Variants of an antibody Fv against a Shewanella DUF7716 protein

Our target is a DUF7716 domain-containing protein from Shewanella: MRLTLTLETLLSQLGSFSWHLDVYKALEQPLNPTMAVLIIDDELEEERDQQDDPLDPQTQGYQYFLSIADLQSIKANLEQQMPNATLHDLIHAVSYYDQTDAYMNLES

We start from this Fv, with VH and VL each numbered sequentially: VH: QVQLVQSGAEVKKPGASVKVSCKASGYVSLYAPMHWVRQAPGQGLEWMGYIIAGLGSIKYNEKFKGKATMTSDTSASTAYMELSSLRSDDTAVYYCARPADPEDFASYWGQGTTVTVSS VL: DIVMTQSPSTLSASVGDRVTITCKASQSIKNNLAWYQQKPGKAPKLLISDASYLQSGVPSRFSGSGSGTEFTLTISSLQPDDFATYFCQQDDPGSVTFGQGTKLEIK

This is the structural model for those sequences.
């Protein structure tokens, strides 16, 4: 029920993932391309904490990051502003969204 | 560009089991669901559940827990759904279906497998 | 579970008519709604995803609208190829449910 990838691998194959899946990351910041992320089908997790988050990823040092749906939306938003966005640009947009709960706007 | 080809029609007696196959041609993501949907004669569509082969995750509609068993063989690009303890009201067309992209519910459908359970 | 209710169950119409089919969800599903067309003996065909996003190869006379709990499928000028059964489907995480269907018949 789990898959571990690097962040860059996930983002490069983002269209291959079902939108309802959740992504967990290690607590380390800043985001970087080689960091490990954990892909979880939350519908199948049974043991949970007080915030209704699965416990098993947390015992492995992972915390909830974003859903696949969130990441796909961030990418679509970025590509509307920057059609030739690189992986680095996408990681920046994802980091901005994770920190601010808003899409990065490049017009400023 | 993806075709889902299902196994042929089956006629079964009550109490038997049946295993329906769904083979994908072309590229399919291991990280997106393959859904199973049934349609009894003259009835609407009923979702049975999904399997995500690359995660090994399987979600059943509660109605079909214990009745249906979903598996996959990723080396053969094939999903399976087995129905046990068949009754006459299990007579239906069974479809496999899957999304093409992340905003998609189910763009690709198999042709359907008719399972007839007669006493 | 989220119940999807379609109306009408059967609709009789002529070529060239404008027809509308309604789908109601028992609770808000935002825009997580799809419309399918099914002809006898055939698998369903996806027409519209995310309430209003027209699928590639689907004629522009098809359109979808709505959000929350109430959604519509509209065919602006009915063609002979459009006589079929139509289903709505919600895909809120962890569950998939279909409307009971609307059979569109030639008058």
């Amino acid at each position: 029920m789990r898959l571990t990838l690097t962040l860059e691998t996930l983002l490069s194959q983002l269209g291959s993932f079902s939108w309802h899946l959740d992504v967990y990351k290690a607590l380390e910041q800043p985001l970087n391309p080689t960091m490990a992320v954990l892909i979880i089908d939350d519908e199948l997790e049974e043991e949970r904490d007080q915030q209704d988050d699965p416990l098993d990823p947390q015992t492995q040092g992972y915390q909830y990051f974003l859903s696949i749906a969130d990441l796909q939306s961030i990418k679509a938003n970025l590509e509307q502003q920057m059609p030739n966005a690189t992986l680095h640009d996408l990681i920046h947009a994802v980091s901005y969204y994770d920190q601010t709960d808003a899409y990065m706007n490049l017009e400023s | 560009q993806v075709q889902l080809v299902q196994s042929g029609a089956e006629v079964k007696k009550p109490g038997a089991s049946v295993k329906v196959s769904c083979k994908a041609s072309g590229y399919v993501s291991l990280y997106a669901p393959m859904h199973w949907v049934r349609q009894a004669p003259g009835q609407g569509l009923e979702w049975m559940g999904y399997i995500i082969a690359g995660l090994g995750s399987i979600k059943y509609n509660e109605k079909f827990k214990g009745k249906a068993t979903m598996t996959s063989d990723t080396s053969a690009s094939t999903a399976y759904m087995e129905l046990s303890s068949l009754r006459s009201d299990d007579t239906a067309v069974y479809y496999c279906a899957r999304p093409a992209d992340p905003e998609d519910f189910a763009s690709y459908w198999g042709q359907g497998t008719t399972v007839t359970v007669s006493s | 579970d989220i119940v999807m209710t379609q109306s009408p169950s059967t609709l009789s119409a002529s070529v060239g008519d404008r027809v509308t089919i309604t789908c109601k969800a028992s609770q808000s599903i935002k825009n997580n709604l799809a419309w399918y067309q099914q002809k006898p003996g055939k698998a369903p065909k996806l027409l519209i995803s995310d309430a209003s996003y027209l699928q590639s190869g689907v004629p522009s006379r098809f359109s979808g609208s709505g959000s929350g709990t109430e959604f519509t499928l509209t065919i602006s000028s009915l063609q002979p190829d459009d006589f079929a059964t139509y289903f709505c489907q919600q895909d809120d995480p962890g569950s998939v449910t279909f409307g009971q269907g609307t059979k569109l018949e030639i008058k």

Every structure and every shift in binding here is a computed prediction, with no measurement to confirm it.

1. We begin with VH I58L, in CDR-H2, where Ile58 only grazes the target's Leu44. Note that predicted binding goes down, so we keep the starting design. The variant cannot be placed on the target with confidence, and so faint a contact hardly explains the loss. Perhaps the branching of isoleucine helps shape the loop.

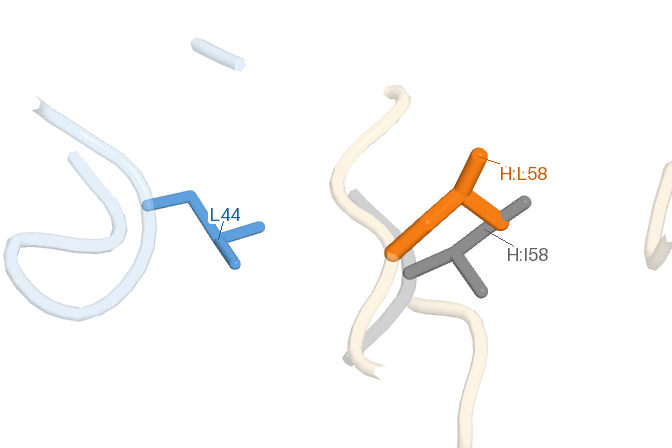
VH I58L near the target's Leu44, with the old side chain in gray, the new one in orange and target residues in blue. Here and below, any dashes link polar atoms that lie close in one sampled model; the text counts only contacts that most of the models share.

2. Next is VH D104K, in CDR-H3, where Asp104 has no lasting contact with the target. In summary, predicted binding moves upward, and this becomes the best design so far. Lys104 now lies against the target's Trp19. Lysine's long hydrocarbon stem and positive tip probably suit an aromatic ring better than a short carboxylate does.

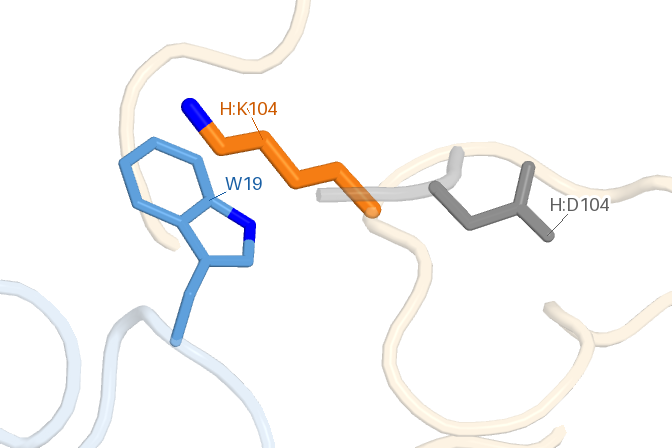
VH D104K beside the target's Trp19.

3. With Lys104 in place, we take VH S29I, in CDR-H1. Ser29 rests against the target's Ser16, a helical residue, and hydrogen-bonds to its backbone. This variant's predicted engagement with the target fades sharply, so serine stays. No reliable bound arrangement emerges. Isoleucine has no hydroxyl for that bond, and its branched bulk may crowd the helix.

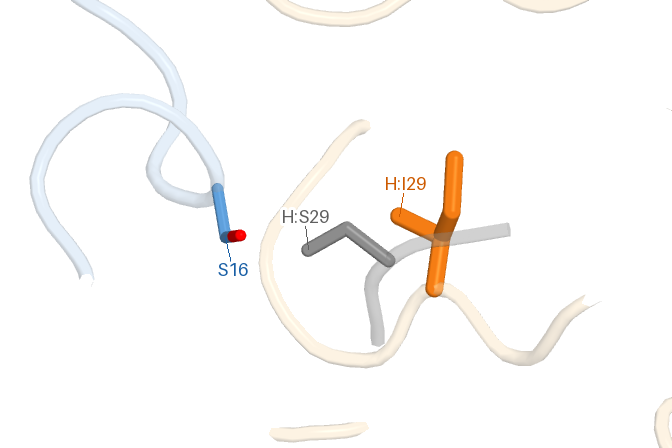
VH S29I beside the target's Ser16.

4. VH S29Q replaces the same serine, the partner of the target's Ser16, with a longer polar side chain. Were the binder to take on this mutation, the expected result would be a loss of binding, and we leave it behind. The drop is smaller than with isoleucine, but the complex is again uncertain. Glutamine can form hydrogen bonds, so the position seems to need serine's short reach as well as its polarity.

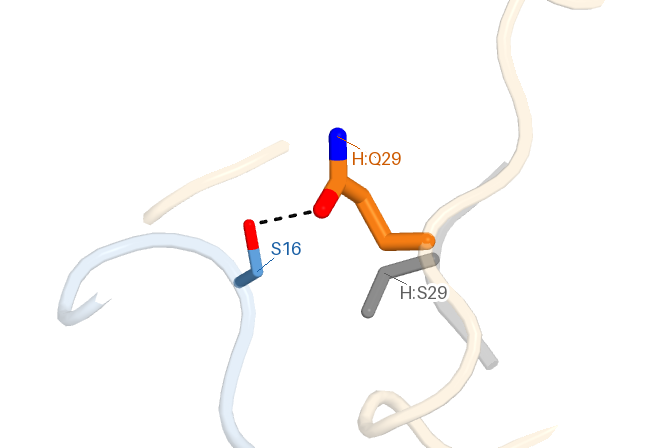
VH S29Q beside the target's Ser16.

5. Now consider VL G94E, in CDR-L3, where Gly94 lightly brushes the target's His20 and Glu43. This variant is expected to bind less tightly than the best design so far, so we keep glycine. Glu94 brings a negative charge close to Glu43, and repulsion is the likely cost. Elsewhere, VH Leu55 loses its packing against the target's Leu3.

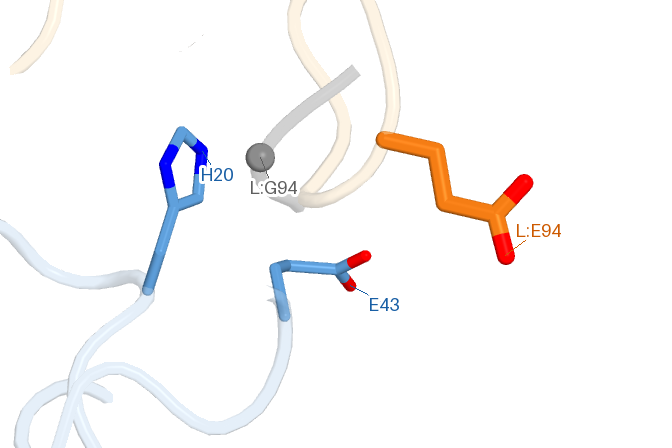
VL G94E with the target's His20 and Glu43.

6. VH Y31S+S57R changes two loops together. In CDR-H1, Tyr31 lies against the target's Leu3 and Phe17 and shares a main-chain hydrogen bond with its Ser18. In CDR-H2, Ser57 hydrogen-bonds to the target's Asp41 and touches both that residue and Leu44. Once these mutations are made, the modelled interaction is severely undermined, and neither is kept. There is no dependable pose to inspect. Losing the aromatic ring could hurt, as could forcing arginine into a serine's space, but this variant cannot separate the two.

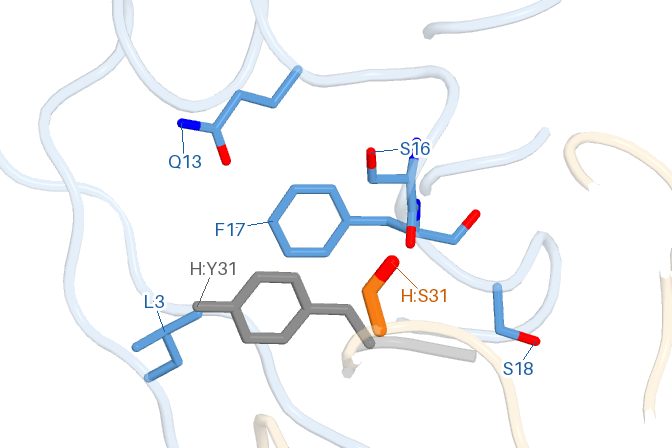
VH Y31S, with the variant laid onto the earlier design's pose, among the target's Leu3, Gln13, Ser16, Phe17 and Ser18.

7. VH K59R is in CDR-H2, where Lys59 leans on the target's Glu43 and forms a salt bridge with it. Here we note that predicted binding stays about level, so lysine remains. Arg59 settles against the target's Leu44 instead, while VH Ser57 loses its own contact with that leucine. The contacts appear to be reshuffled without net benefit.

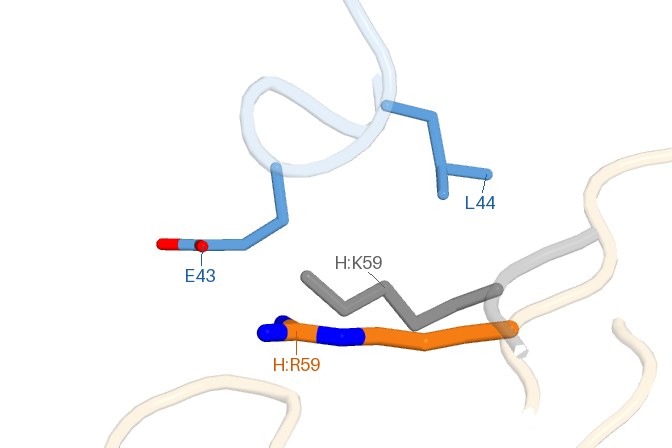
VH K59R with the target's Glu43 and Leu44.

8. VH Y31D returns to the tyrosine that covers the target's Leu3 and Phe17 and bonds to the backbone of Ser18. The direction for predicted binding is steeply downward, and Tyr31 stays. The variant finds no convincing position on the target. Aspartate would offer a small, charged group to a hydrophobic patch. Both variants lacking Tyr31 fare badly, which suggests that its ring is an anchor.

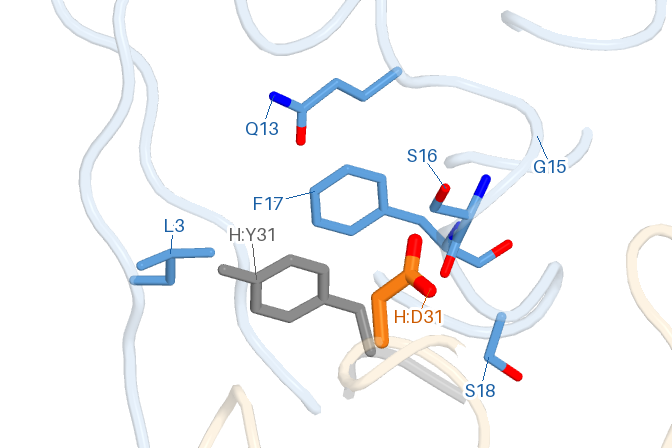
VH Y31D, with the variant laid onto the earlier design's pose, among the target's Leu3, Gln13, Gly15, Ser16, Phe17 and Ser18.

9. We turn to VH L55M, in CDR-H2. Leu55 nestles against the target's Leu3 and Leu21, and its backbone hydrogen-bonds to that of the target's Met1. This variant's engagement is predicted to remain roughly steady, so we stay with leucine. Met55 still meets Leu21, but trades the other contacts for the target's Ile39 and Ile40. This hydrophobic surface seems to accept either nonpolar shape.

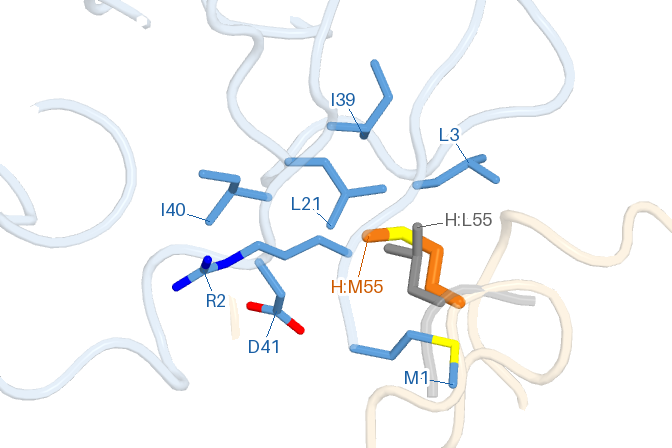
VH L55M with the target's Met1, Arg2, Leu3, Leu21, Ile39, Ile40 and Asp41.

10. VH A32L + VL P93K involves both chains. Ala32, in CDR-H1, just reaches the target's Ser16 and Ser18, while Pro93, in CDR-L3, sits against its Trp19 and His20. Were the binder to take on both mutations, the predicted result would be improved binding, and we carry both forward. Leu32 fits against the target's Ser16 and Phe17, Lys93 lies along its Glu43, and VH Asp101 gains a hydrogen bond to Ser16. Leucine may fill spare room, and lysine may suit the acidic neighbourhood, but we cannot credit either alone.

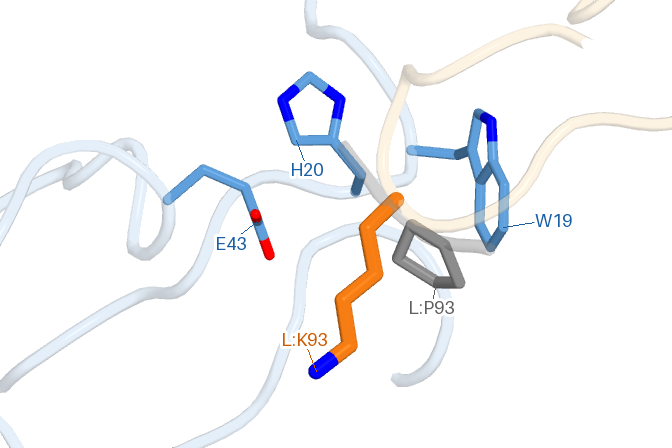
VL P93K with the target's Trp19, His20 and Glu43.

11. On that background comes VH S29I+I52V. Ser29 still touches the target's Ser16 and bonds to its backbone, while Ile52, in CDR-H2, skims the target's Ser18, His20, Leu21 and Asp41. This variant is predicted to bind far less tightly than the best design so far, and we drop it. Its placement on the target is unresolved. S29I alone brings a large loss in the earlier background and could account for this one, so the effect of Val52 remains unknown.

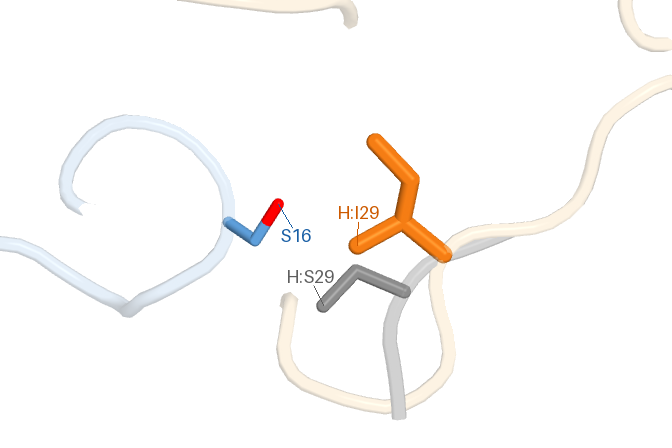
VH S29I, with the variant laid onto the earlier design's pose, beside the target's Ser16.

12. VH Y50H is in CDR-H2. Tyr50 hydrogen-bonds to the target's His20 and Asp41, and also presses against that histidine. Once this mutation is made, the computed interaction is weakened, so tyrosine stays. His50 keeps only a glancing contact with His20, although VH Asp101 gains packing against the target's Ser16. Histidine is probably too short to bridge the two target loops as tyrosine does.

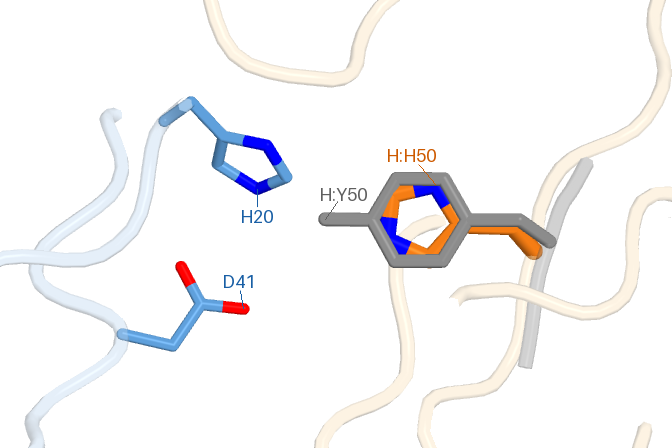
VH Y50H with the target's His20 and Asp41.

13. VL K93R alters the CDR-L3 lysine that lies along the target's Glu43. We note that predicted binding more or less stays put, and Lys93 is retained. Arg93 keeps the contact and adds a salt bridge to Glu43. The contacts do not explain why that brings no gain, though lysine may already supply much of the attraction.

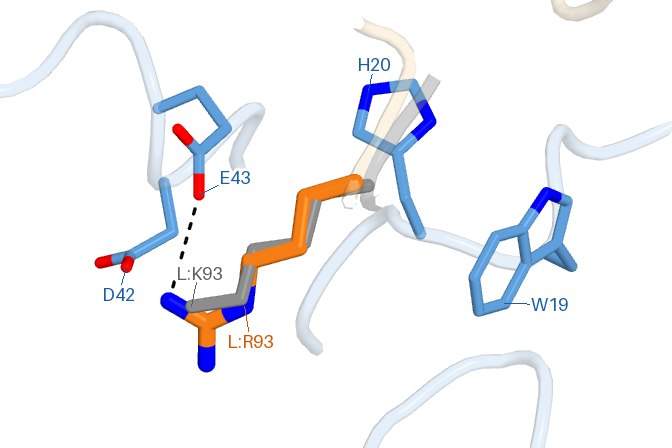
VL K93R with the target's Trp19, His20, Asp42 and Glu43.

14. Further along CDR-L3 is VL S95R, where Ser95 makes no consistent contact with the target. In short, predicted binding heads upward, and Arg95 joins the best design so far. It forms a salt bridge with the target's Glu43, while VH Asp101 loses its hydrogen bond to the target's Ser16. Bringing a complementary charge from a previously idle position seems to outweigh that loss.

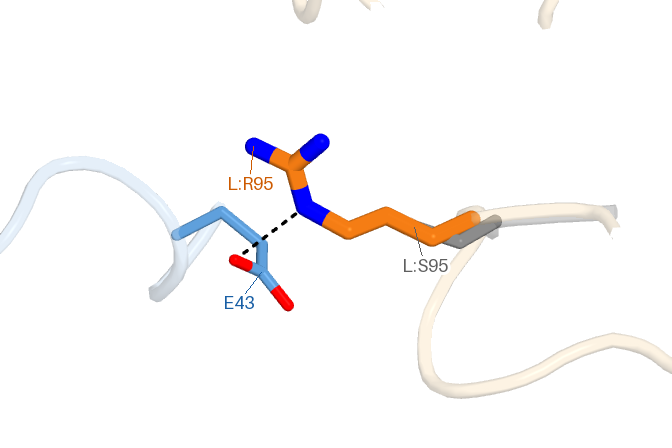
VL S95R beside the target's Glu43.

15. VH P102G takes us to CDR-H3, where Pro102 rests on the target's Gly15. This variant's engagement is predicted to intensify, and we keep the mutation. Gly102 makes a main-chain hydrogen bond with Gly15. Unlike proline, glycine has a backbone NH and great conformational freedom, and either could help the loop meet the target's helix.

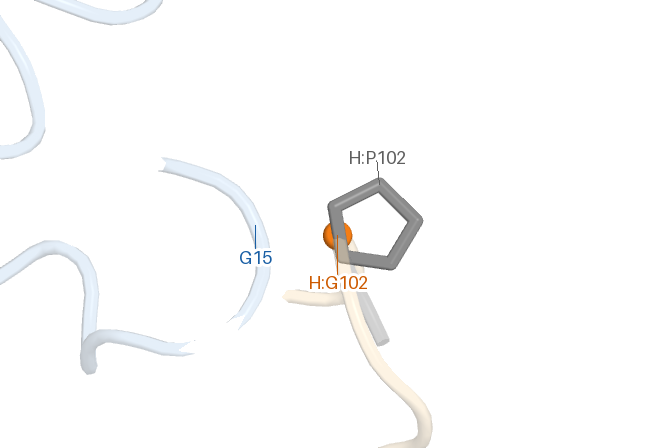
VH P102G beside the target's Gly15.

The best design overall carries VH A32L+P102G+D104K and VL P93K+S95R. Its interface is modelled with confidence, and it is predicted to bind far better than the start.

Here is its sequence: VH: QVQLVQSGAEVKKPGASVKVSCKASGYVSLYLPMHWVRQAPGQGLEWMGYIIAGLGSIKYNEKFKGKATMTSDTSASTAYMELSSLRSDDTAVYYCARPADGEKFASYWGQGTTVTVSS VL: DIVMTQSPSTLSASVGDRVTITCKASQSIKNNLAWYQQKPGKAPKLLISDASYLQSGVPSRFSGSGSGTEFTLTISSLQPDDFATYFCQQDDKGRVTFGQGTKLEIK

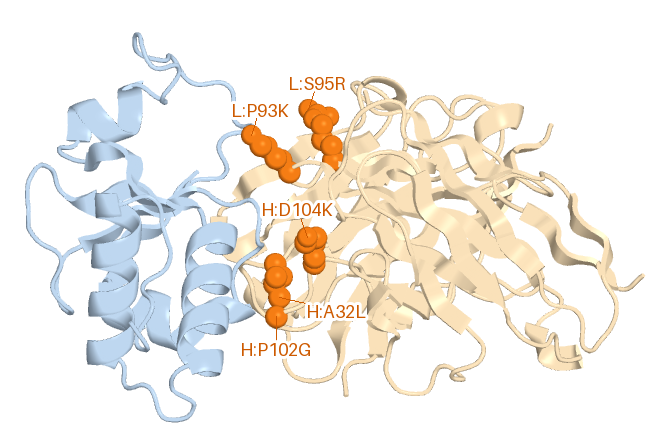
The whole final complex, with the target in pale blue, the binder in pale orange and the side chains that differ from the start as orange spheres.

So what does this target want? Around its Gly15 to Ser18 stretch, the predictions favor a close fit with hydrogen bonds to the target's backbone. That means a small hydroxyl at VH Ser29, a flexible VH Gly102, and an aromatic VH Tyr31 that also covers the target's Leu3 and Phe17. VH Leu32 adds packing here, though its benefit is only seen together with VL Lys93, and VH Asp101 bonds to the target's Ser16 again in the final model.

Further along, they favor the long, positive VH Lys104 against the target's Trp19, which VL Asp91 also touches. VH Tyr50 has the reach to link the target's His20 and Asp41, with VH Ser57 bonding to that same aspartate. At VH position 55, either leucine or methionine serves against the target's Leu21. Around the target's Glu43 they favor positive charge, with salt bridges from VH Lys59 and VL Arg95, although exchanging lysine for arginine nearby adds nothing clear.

The predictions advise against enlarging VH Ser29, shortening VH Tyr31 or Tyr50, or placing an acid beside the target's Glu43. They also favor leaving VH Ile58 alone, even though it scarcely meets the target.